Designing a minibinder against an ABC transporter ATPase domain-containing protein

A surface that mixes charged, polar and nonpolar groups poses a chemical problem: a binder must cover the greasy parts while giving any polar group it buries a substitute for water. Such a site, built from strands, loops and a helix, was presented by this Pasteurellaceae target, annotated as a protein containing duplicated ABC transporter ATPase domains. The binder was a 66-residue miniprotein with three helices. The structures and binding effects described here, however believable, were predicted and not measured.

Target sequence: MKKILLLLLLLTGCAQLTPPTQLVAPQSIDYNNKNYYLISQNDLGSVVRYLYVGQGKSPTNWDTAIEILLDRDQQRSFDERIALRKKAYANQSITDFSTYEQQGFLYNYVIYAPTQQNPNWQIDIAKGKNVENCGFIQYQYSLKLEKTQKLHNMNEQKLRSYFKKYAINKELRHLQALPWQWKCQQ

Starting binder sequence: MNEEEKREEYAKRLLKPLIEFVKEQKKKGVTPEEIMRQVLKILIQVFDPDVIDELLSILEKVLKKD

Here is the predicted structure of the unmutated complex.
Amino acid sequence: MKKILLLLLLLTGCAQLTPPTQLVAPQSIDYNNKNYYLISQNDLGSVVRYLYVGQGKSPTNWDTAIEILLDRDQQRSFDERIALRKKAYANQSITDFSTYEQQGFLYNYVIYAPTQQNPNWQIDIAKGKNVENCGFIQYQYSLKLEKTQKLHNMNEQKLRSYFKKYAINKELRHLQALPWQWKCQQ
Amino acid sequence: MNEEEKREEYAKRLLKPLIEFVKEQKKKGVTPEEIMRQVLKILIQVFDPDVIDELLSILEKVLKKD
Repeated sequence: MKKILLLLLLLTGCAQLTPPTQLVAPQSIDYNNKNYYLISQNDLGSVVRYLYVGQGKSPTNWDTAIEILLDRDQQRSFDERIALRKKAYANQSITDFSTYEQQGFLYNYVIYAPTQQNPNWQIDIAKGKNVENCGFIQYQYSLKLEKTQKLHNMNEQKLRSYFKKYAINKELRHLQALPWQWKCQQ
Repeated sequence: MNEEEKREEYAKRLLKPLIEFVKEQKKKGVTPEEIMRQVLKILIQVFDPDVIDELLSILEKVLKKD
């Protein structure tokens, strides 16, 4: 009985009586003295994904990108989001992440190590907010780090500490200082 | 149909937009590992972790078949 009710709730969770909220998505974003251009928009029902890359870049060759996710669910607390993220990362054996609330924003970072398919490090750093009459919006900055001579000479533990100290902490400070401008159409 | 079969069928209905997204990303040349990272970021917004694990398993199989 409870499992059937939960399944029915999941079936109806994306279909609301009111029109779905829509992000005011610009064609370009300025961040860190660089312009990013919208190249992908995917509405998956309860979540909408917007991908912005630098001039002349593609979905496969960007070195930095901005991703905006709109989660239309306006009921989920930050404590809920933090708990769910921690469990989801653990289930995927992702150990180098942090997710926390600060001053009304949800902050997140994750480090992805290189693999044979993806030989670069990837770091995602994000700031999110519950926006009234809109949803939860996450603004994410992503960077791919190619091996340099300096990075090539470090062991992995030192590399991860280096990324936290010099990339992640820097970008978190930039995001903390960035005025929030993301909203839905009225 | 037993409870596990009902849950699997329900998860497949929720997967349709994600399957199309995964296929679109693959057509653009995005690697399977990067696609699964993108999918994880989407799924953690919406679903409970055990549902996420089941959906990731299904989507990984879709990527391998194509």

Each trial made one replacement in the reference, meaning the best design so far, and was judged against it.

1. D53R, in binder helix 3, ranked about the same as the starting design. D53 had hydrogen-bonded to N91 and Q92 on the target helix, whereas the arginine only grazed N91. Since the charge was reversed and the bonds lost without evident cost, they probably contributed little. D53 was retained.

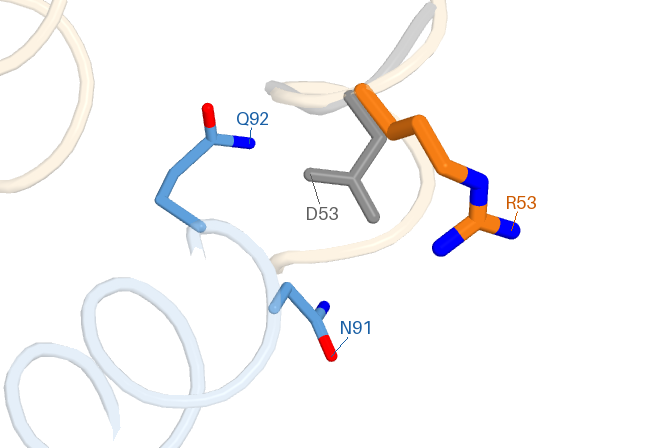
Binder replacement D53R near target N91 and Q92, with the old side chain gray, the new one orange and target residues blue. In every panel, a dashed line is a polar contact in that particular model; the discussion ignores those that don't recur across predictions.

2. Y10H, in helix 1, raised the predicted affinity. The tyrosine had made no steady contact with the target, but the histidine lay against S46 of a target loop and hydrogen-bonded to it. The smaller ring, whose nitrogens can donate or accept a hydrogen bond, may have been better placed to meet the serine. This design became the reference.

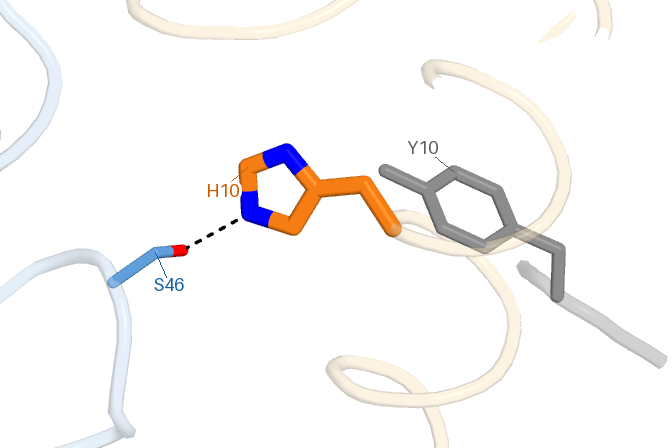
Y10H and target S46, with the old binder laid onto the new pose.

3. E34R, at the beginning of helix 2, ranked far worse and was discarded. The glutamate had formed a salt bridge with target K144; the arginine instead hydrogen-bonded to the backbone of target Q117. The binder shifted, so that its H10 left target S46 and its E33 lost a hydrogen bond to target T115, although its K41 and I42 gained contacts. A long, positive side chain near the lysine plausibly disturbed the fit through repulsion, bulk or both.

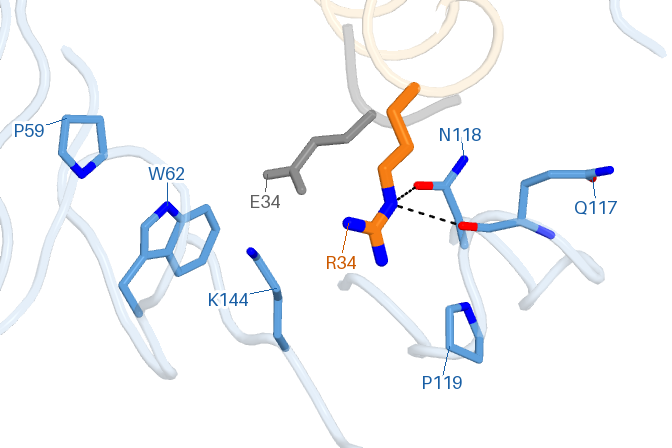
E34R with target Q117, N118 and K144.

4. With E24L, in helix 1, the predicted affinity was essentially unchanged. E24 had hydrogen-bonded to N42 on a target strand, which the leucine could hardly reach. An exposed hydrogen bond competes with water, and that may explain why this one was dispensable. The reference kept E24.

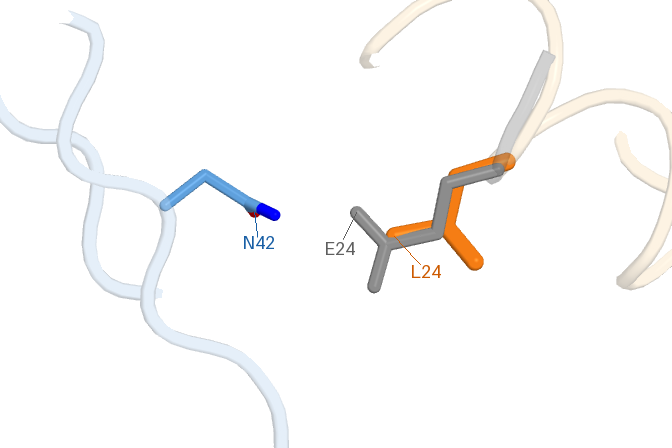
E24L beside target N42.

5. L40R, in helix 2, lowered the predicted affinity. The leucine had rested against target Q92, and the arginine kept that contact and added a hydrogen bond. However, the binder moved: its H10 and L14 lost target S46 and L44, while new contacts formed with target T60, Y112 and N118. The added bond apparently did not repay the cost of fitting a longer, charged side chain here, and L40 stayed.

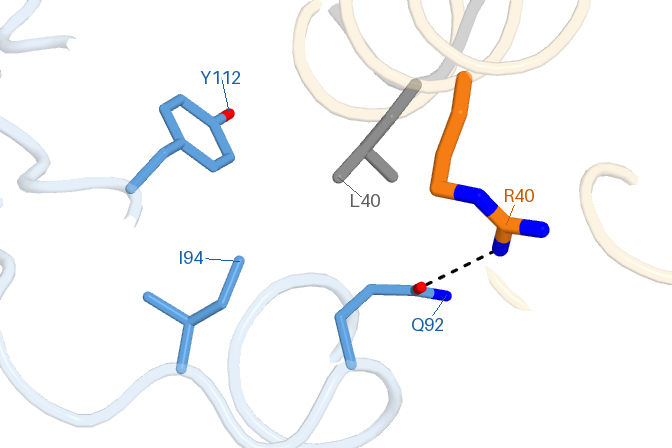
L40R with target Q92, I94 and Y112.

6. R37N, also in helix 2, ranked level with the reference and was not adopted. R37 had lain against target Y112 and hydrogen-bonded to Q122, while the shorter asparagine touched N118 instead. The binder shifted and again lost the H10 and L14 contacts, but its L18 now met target L44, and its V30 and E34 met T60. These gains may have offset the losses. Evidently, a shift that separated H10 from target S46 did not always lower the ranking.

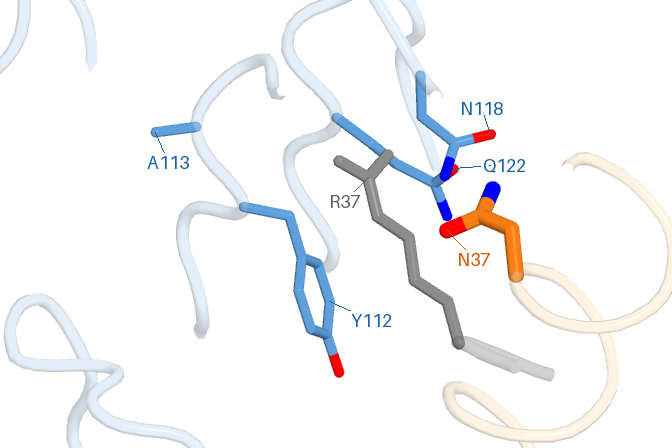
R37N among target Y112, N118 and Q122.

7. Q45L, near the end of helix 2, ranked better. The glutamine had contacted L69 and D71 on the target strands and hydrogen-bonded to R85. Leucine gave up that bond but kept both strand contacts, preserved a backbone hydrogen bond to target R81 and reached target F136. Farther away, binder T31 settled against target N118. A nonpolar side chain probably suited the patch formed by L69 and F136 better than an amide, which is costly to strip of water. The new reference carried Y10H+Q45L.

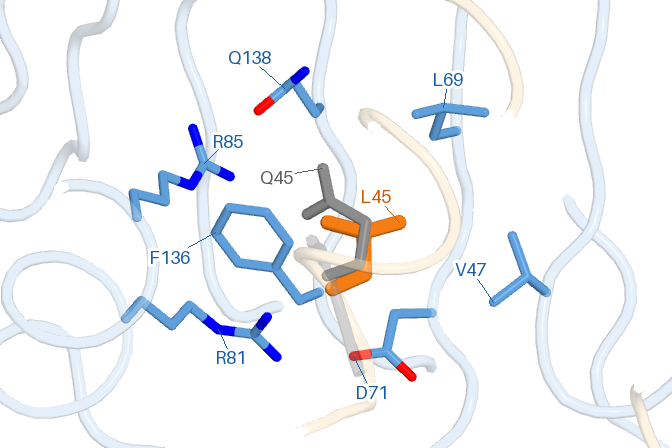
Q45L with target L69, D71, R81, R85 and F136.

8. For F21T, in helix 1, the predicted affinity was much lower. The phenylalanine had spanned target N42 and R49, but threonine reached only N42. Binder residues T31, P32 and E33 also lost contacts with the target loop bearing Q117 and N118, despite new hydrogen bonds from binder R37 and L45. An aromatic ring offers a broad face to an arginine side chain, and this one may also have helped hold the binder's helices in position. F21 was kept.

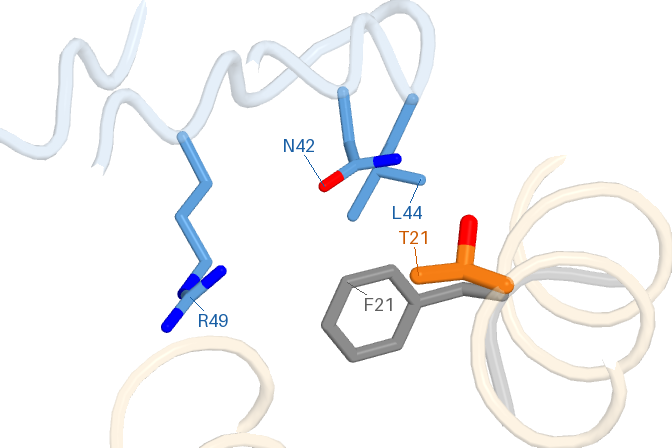
F21T with target N42, L44 and R49.

9. K41T, in the middle of helix 2, made no appreciable difference to the ranking. The lysine had formed salt bridges with target E67 and D124 and contacted Q140, all of which the threonine merely brushed. Other contacts rearranged, with binder I42 gaining target L69 and binder I44 losing A88. The salt bridges may have done little more than repay the cost of dehydrating their charges, or the new contacts may have compensated. The reference was unchanged.

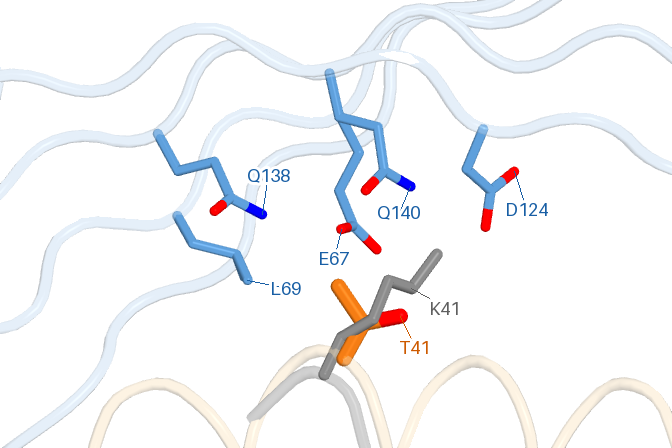
K41T facing target E67, D124 and Q140.

10. D53S, in helix 3, left the predicted affinity about where it was and was set aside. Serine scarcely touched target N91 and Q92, the aspartate's hydrogen-bond partners. Together with D53R, this suggested that the position tolerated quite different sizes and charges.

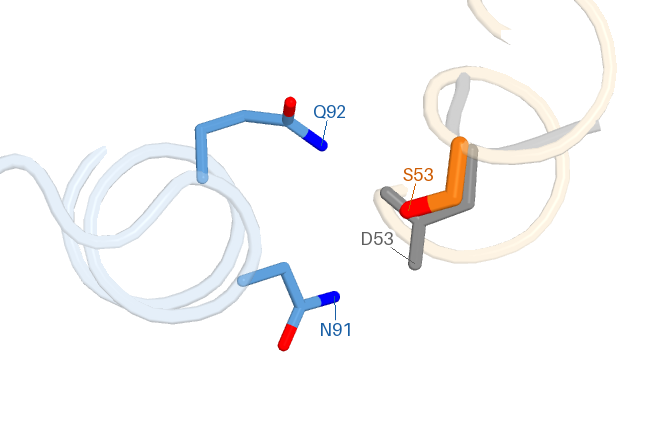
D53S near target N91 and Q92.

11. V46P, at the end of helix 2, ranked neither better nor worse. The backbone hydrogen bond to target R76 survived, the proline added a contact with target V47, and binder P49 reached target A88. Proline retains a backbone carbonyl and can be accommodated where a helix ends, which may account for the tolerance. The extra contacts brought no clear gain, so V46 remained.

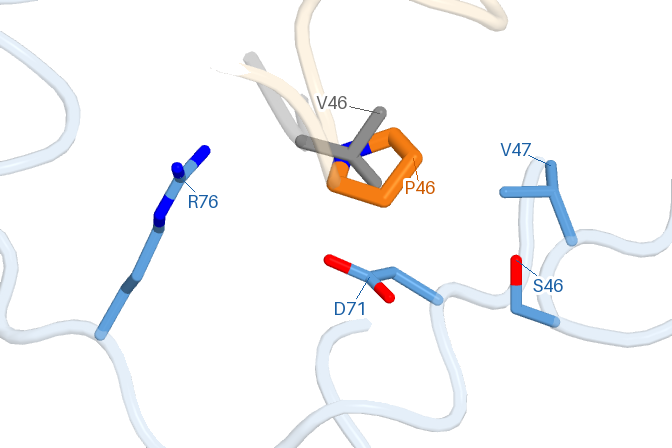
V46P with target V47 and R76.

12. P49A, at the start of helix 3, gave a similar predicted affinity and was not carried forward. Proline had touched both L84 and K87 on the target helix, whereas alanine touched only K87. The contact with L84 therefore seemed to be a minor one.

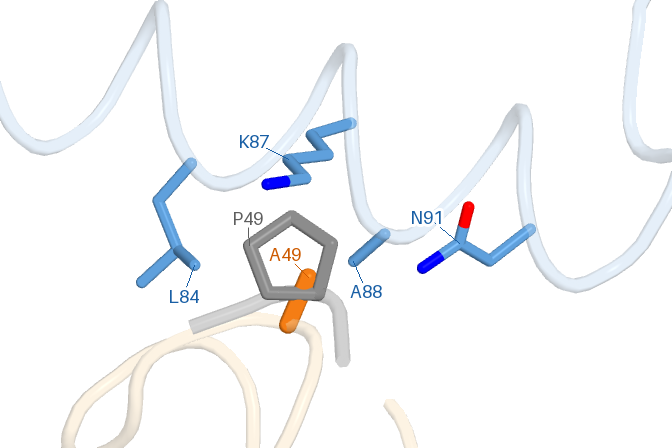
P49A beside target L84 and K87.

13. E9A, in helix 1, had no clear effect on the ranking. Neither side chain made steady contact with the target, consistent with a position outside the interface. Binder I44 lost its contact with target A88, a distant change with no obvious explanation. E9 was retained.

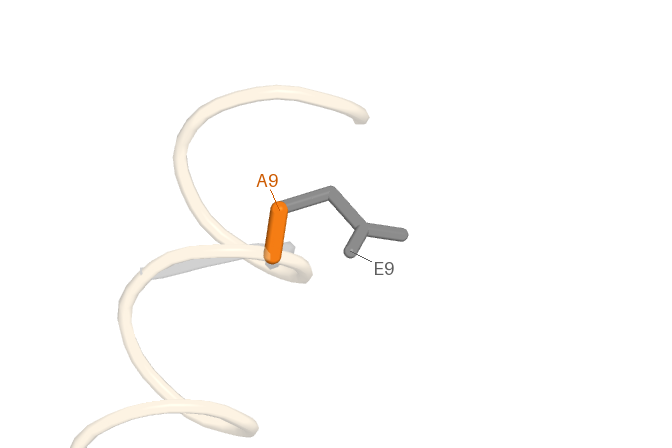
E9A, with no target residue close enough to be drawn.

14. E34Q, in helix 2, ranked on a par with the reference and was not kept. The salt bridge to target K144 disappeared, but the glutamine hydrogen-bonded to target Q122, and binder K41 made further contacts with D124 and Q140. A negative charge was thus not required here. The large penalty for E34R more likely arose from introducing arginine than from losing the salt bridge alone.

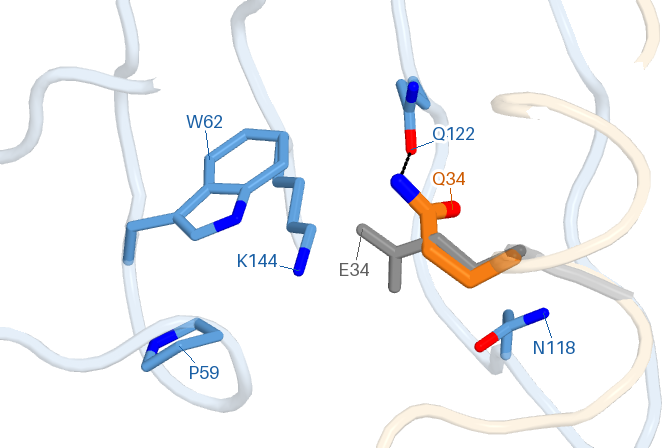
E34Q with target Q122 and K144.

15. After L14M, in helix 1, the predicted affinity held steady. Methionine preserved the leucine's contact with target L44 and extended to V47. Either nonpolar side chain appeared adequate for this patch, with the added reach perhaps offset by the cost of ordering a more flexible chain. L14 stayed in the reference.

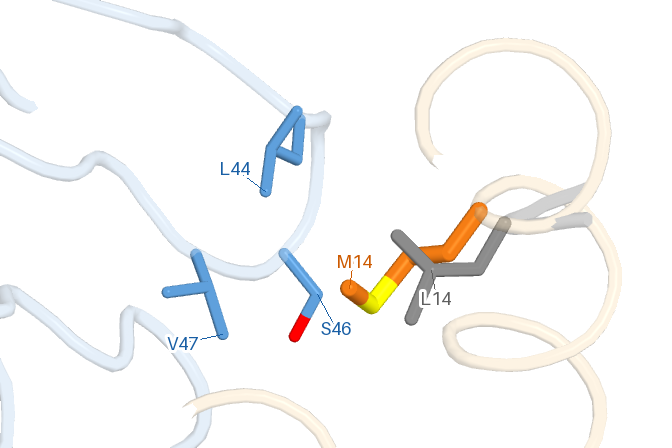
L14M with target L44 and V47.

16. K28N, near the end of helix 1, ranked much as the reference did and was not adopted. The lysine had only skimmed target S40, P59 and T60, and the asparagine skimmed T60 alone. Binder P49 gained a contact with target A88, but there had apparently been little to lose at this edge of the interface.

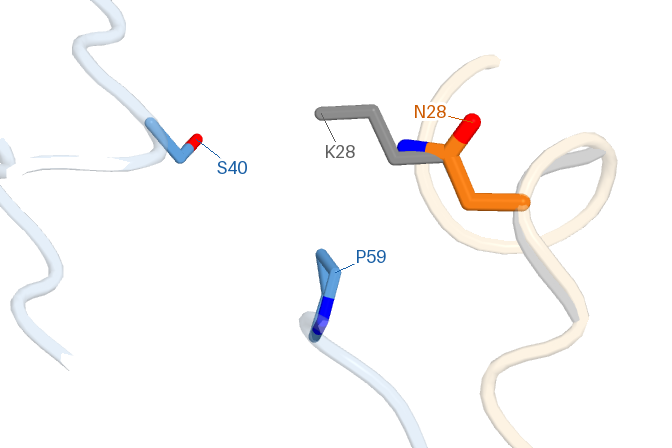
K28N near target S40 and P59.

The best design overall was Y10H+Q45L. It ranked far better than the starting binder, and its interface was predicted with confidence.

Final binder sequence: MNEEEKREEHAKRLLKPLIEFVKEQKKKGVTPEEIMRQVLKILILVFDPDVIDELLSILEKVLKKD

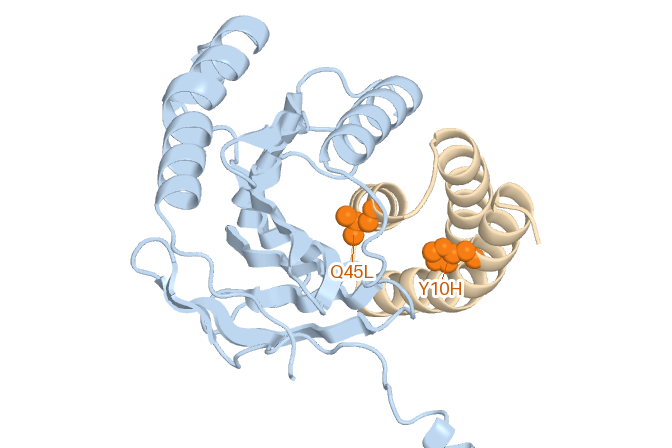
The final complex, with the target pale blue, the binder pale orange and the side chains that differ from the start shown as orange spheres.

For this target, the predictions favored leucine at binder position 45, against target L69 and F136, and histidine at position 10, within hydrogen-bonding reach of target S46. They also favored keeping the large aromatic side chain at position 21 across target N42 and R49, and leucine at position 40 beside target Q92. Position 34 accepted glutamate or glutamine, and position 14 either leucine or methionine. Binder P17, I42 and I44 supplied further nonpolar contacts, and T31 and E33 held the target loop around Q117, but these positions were not varied.

The replacements to avoid, by the same predictions, were arginine at binder position 34 or 40 and the small, polar threonine at position 21. The polar contacts of binder E24, R37, K41 and D53 could each be given up with little change, although their joint removal was not tested. On this mixed surface, the fit of a side chain to its surroundings appeared to matter more to predicted affinity than simply adding hydrogen bonds or salt bridges.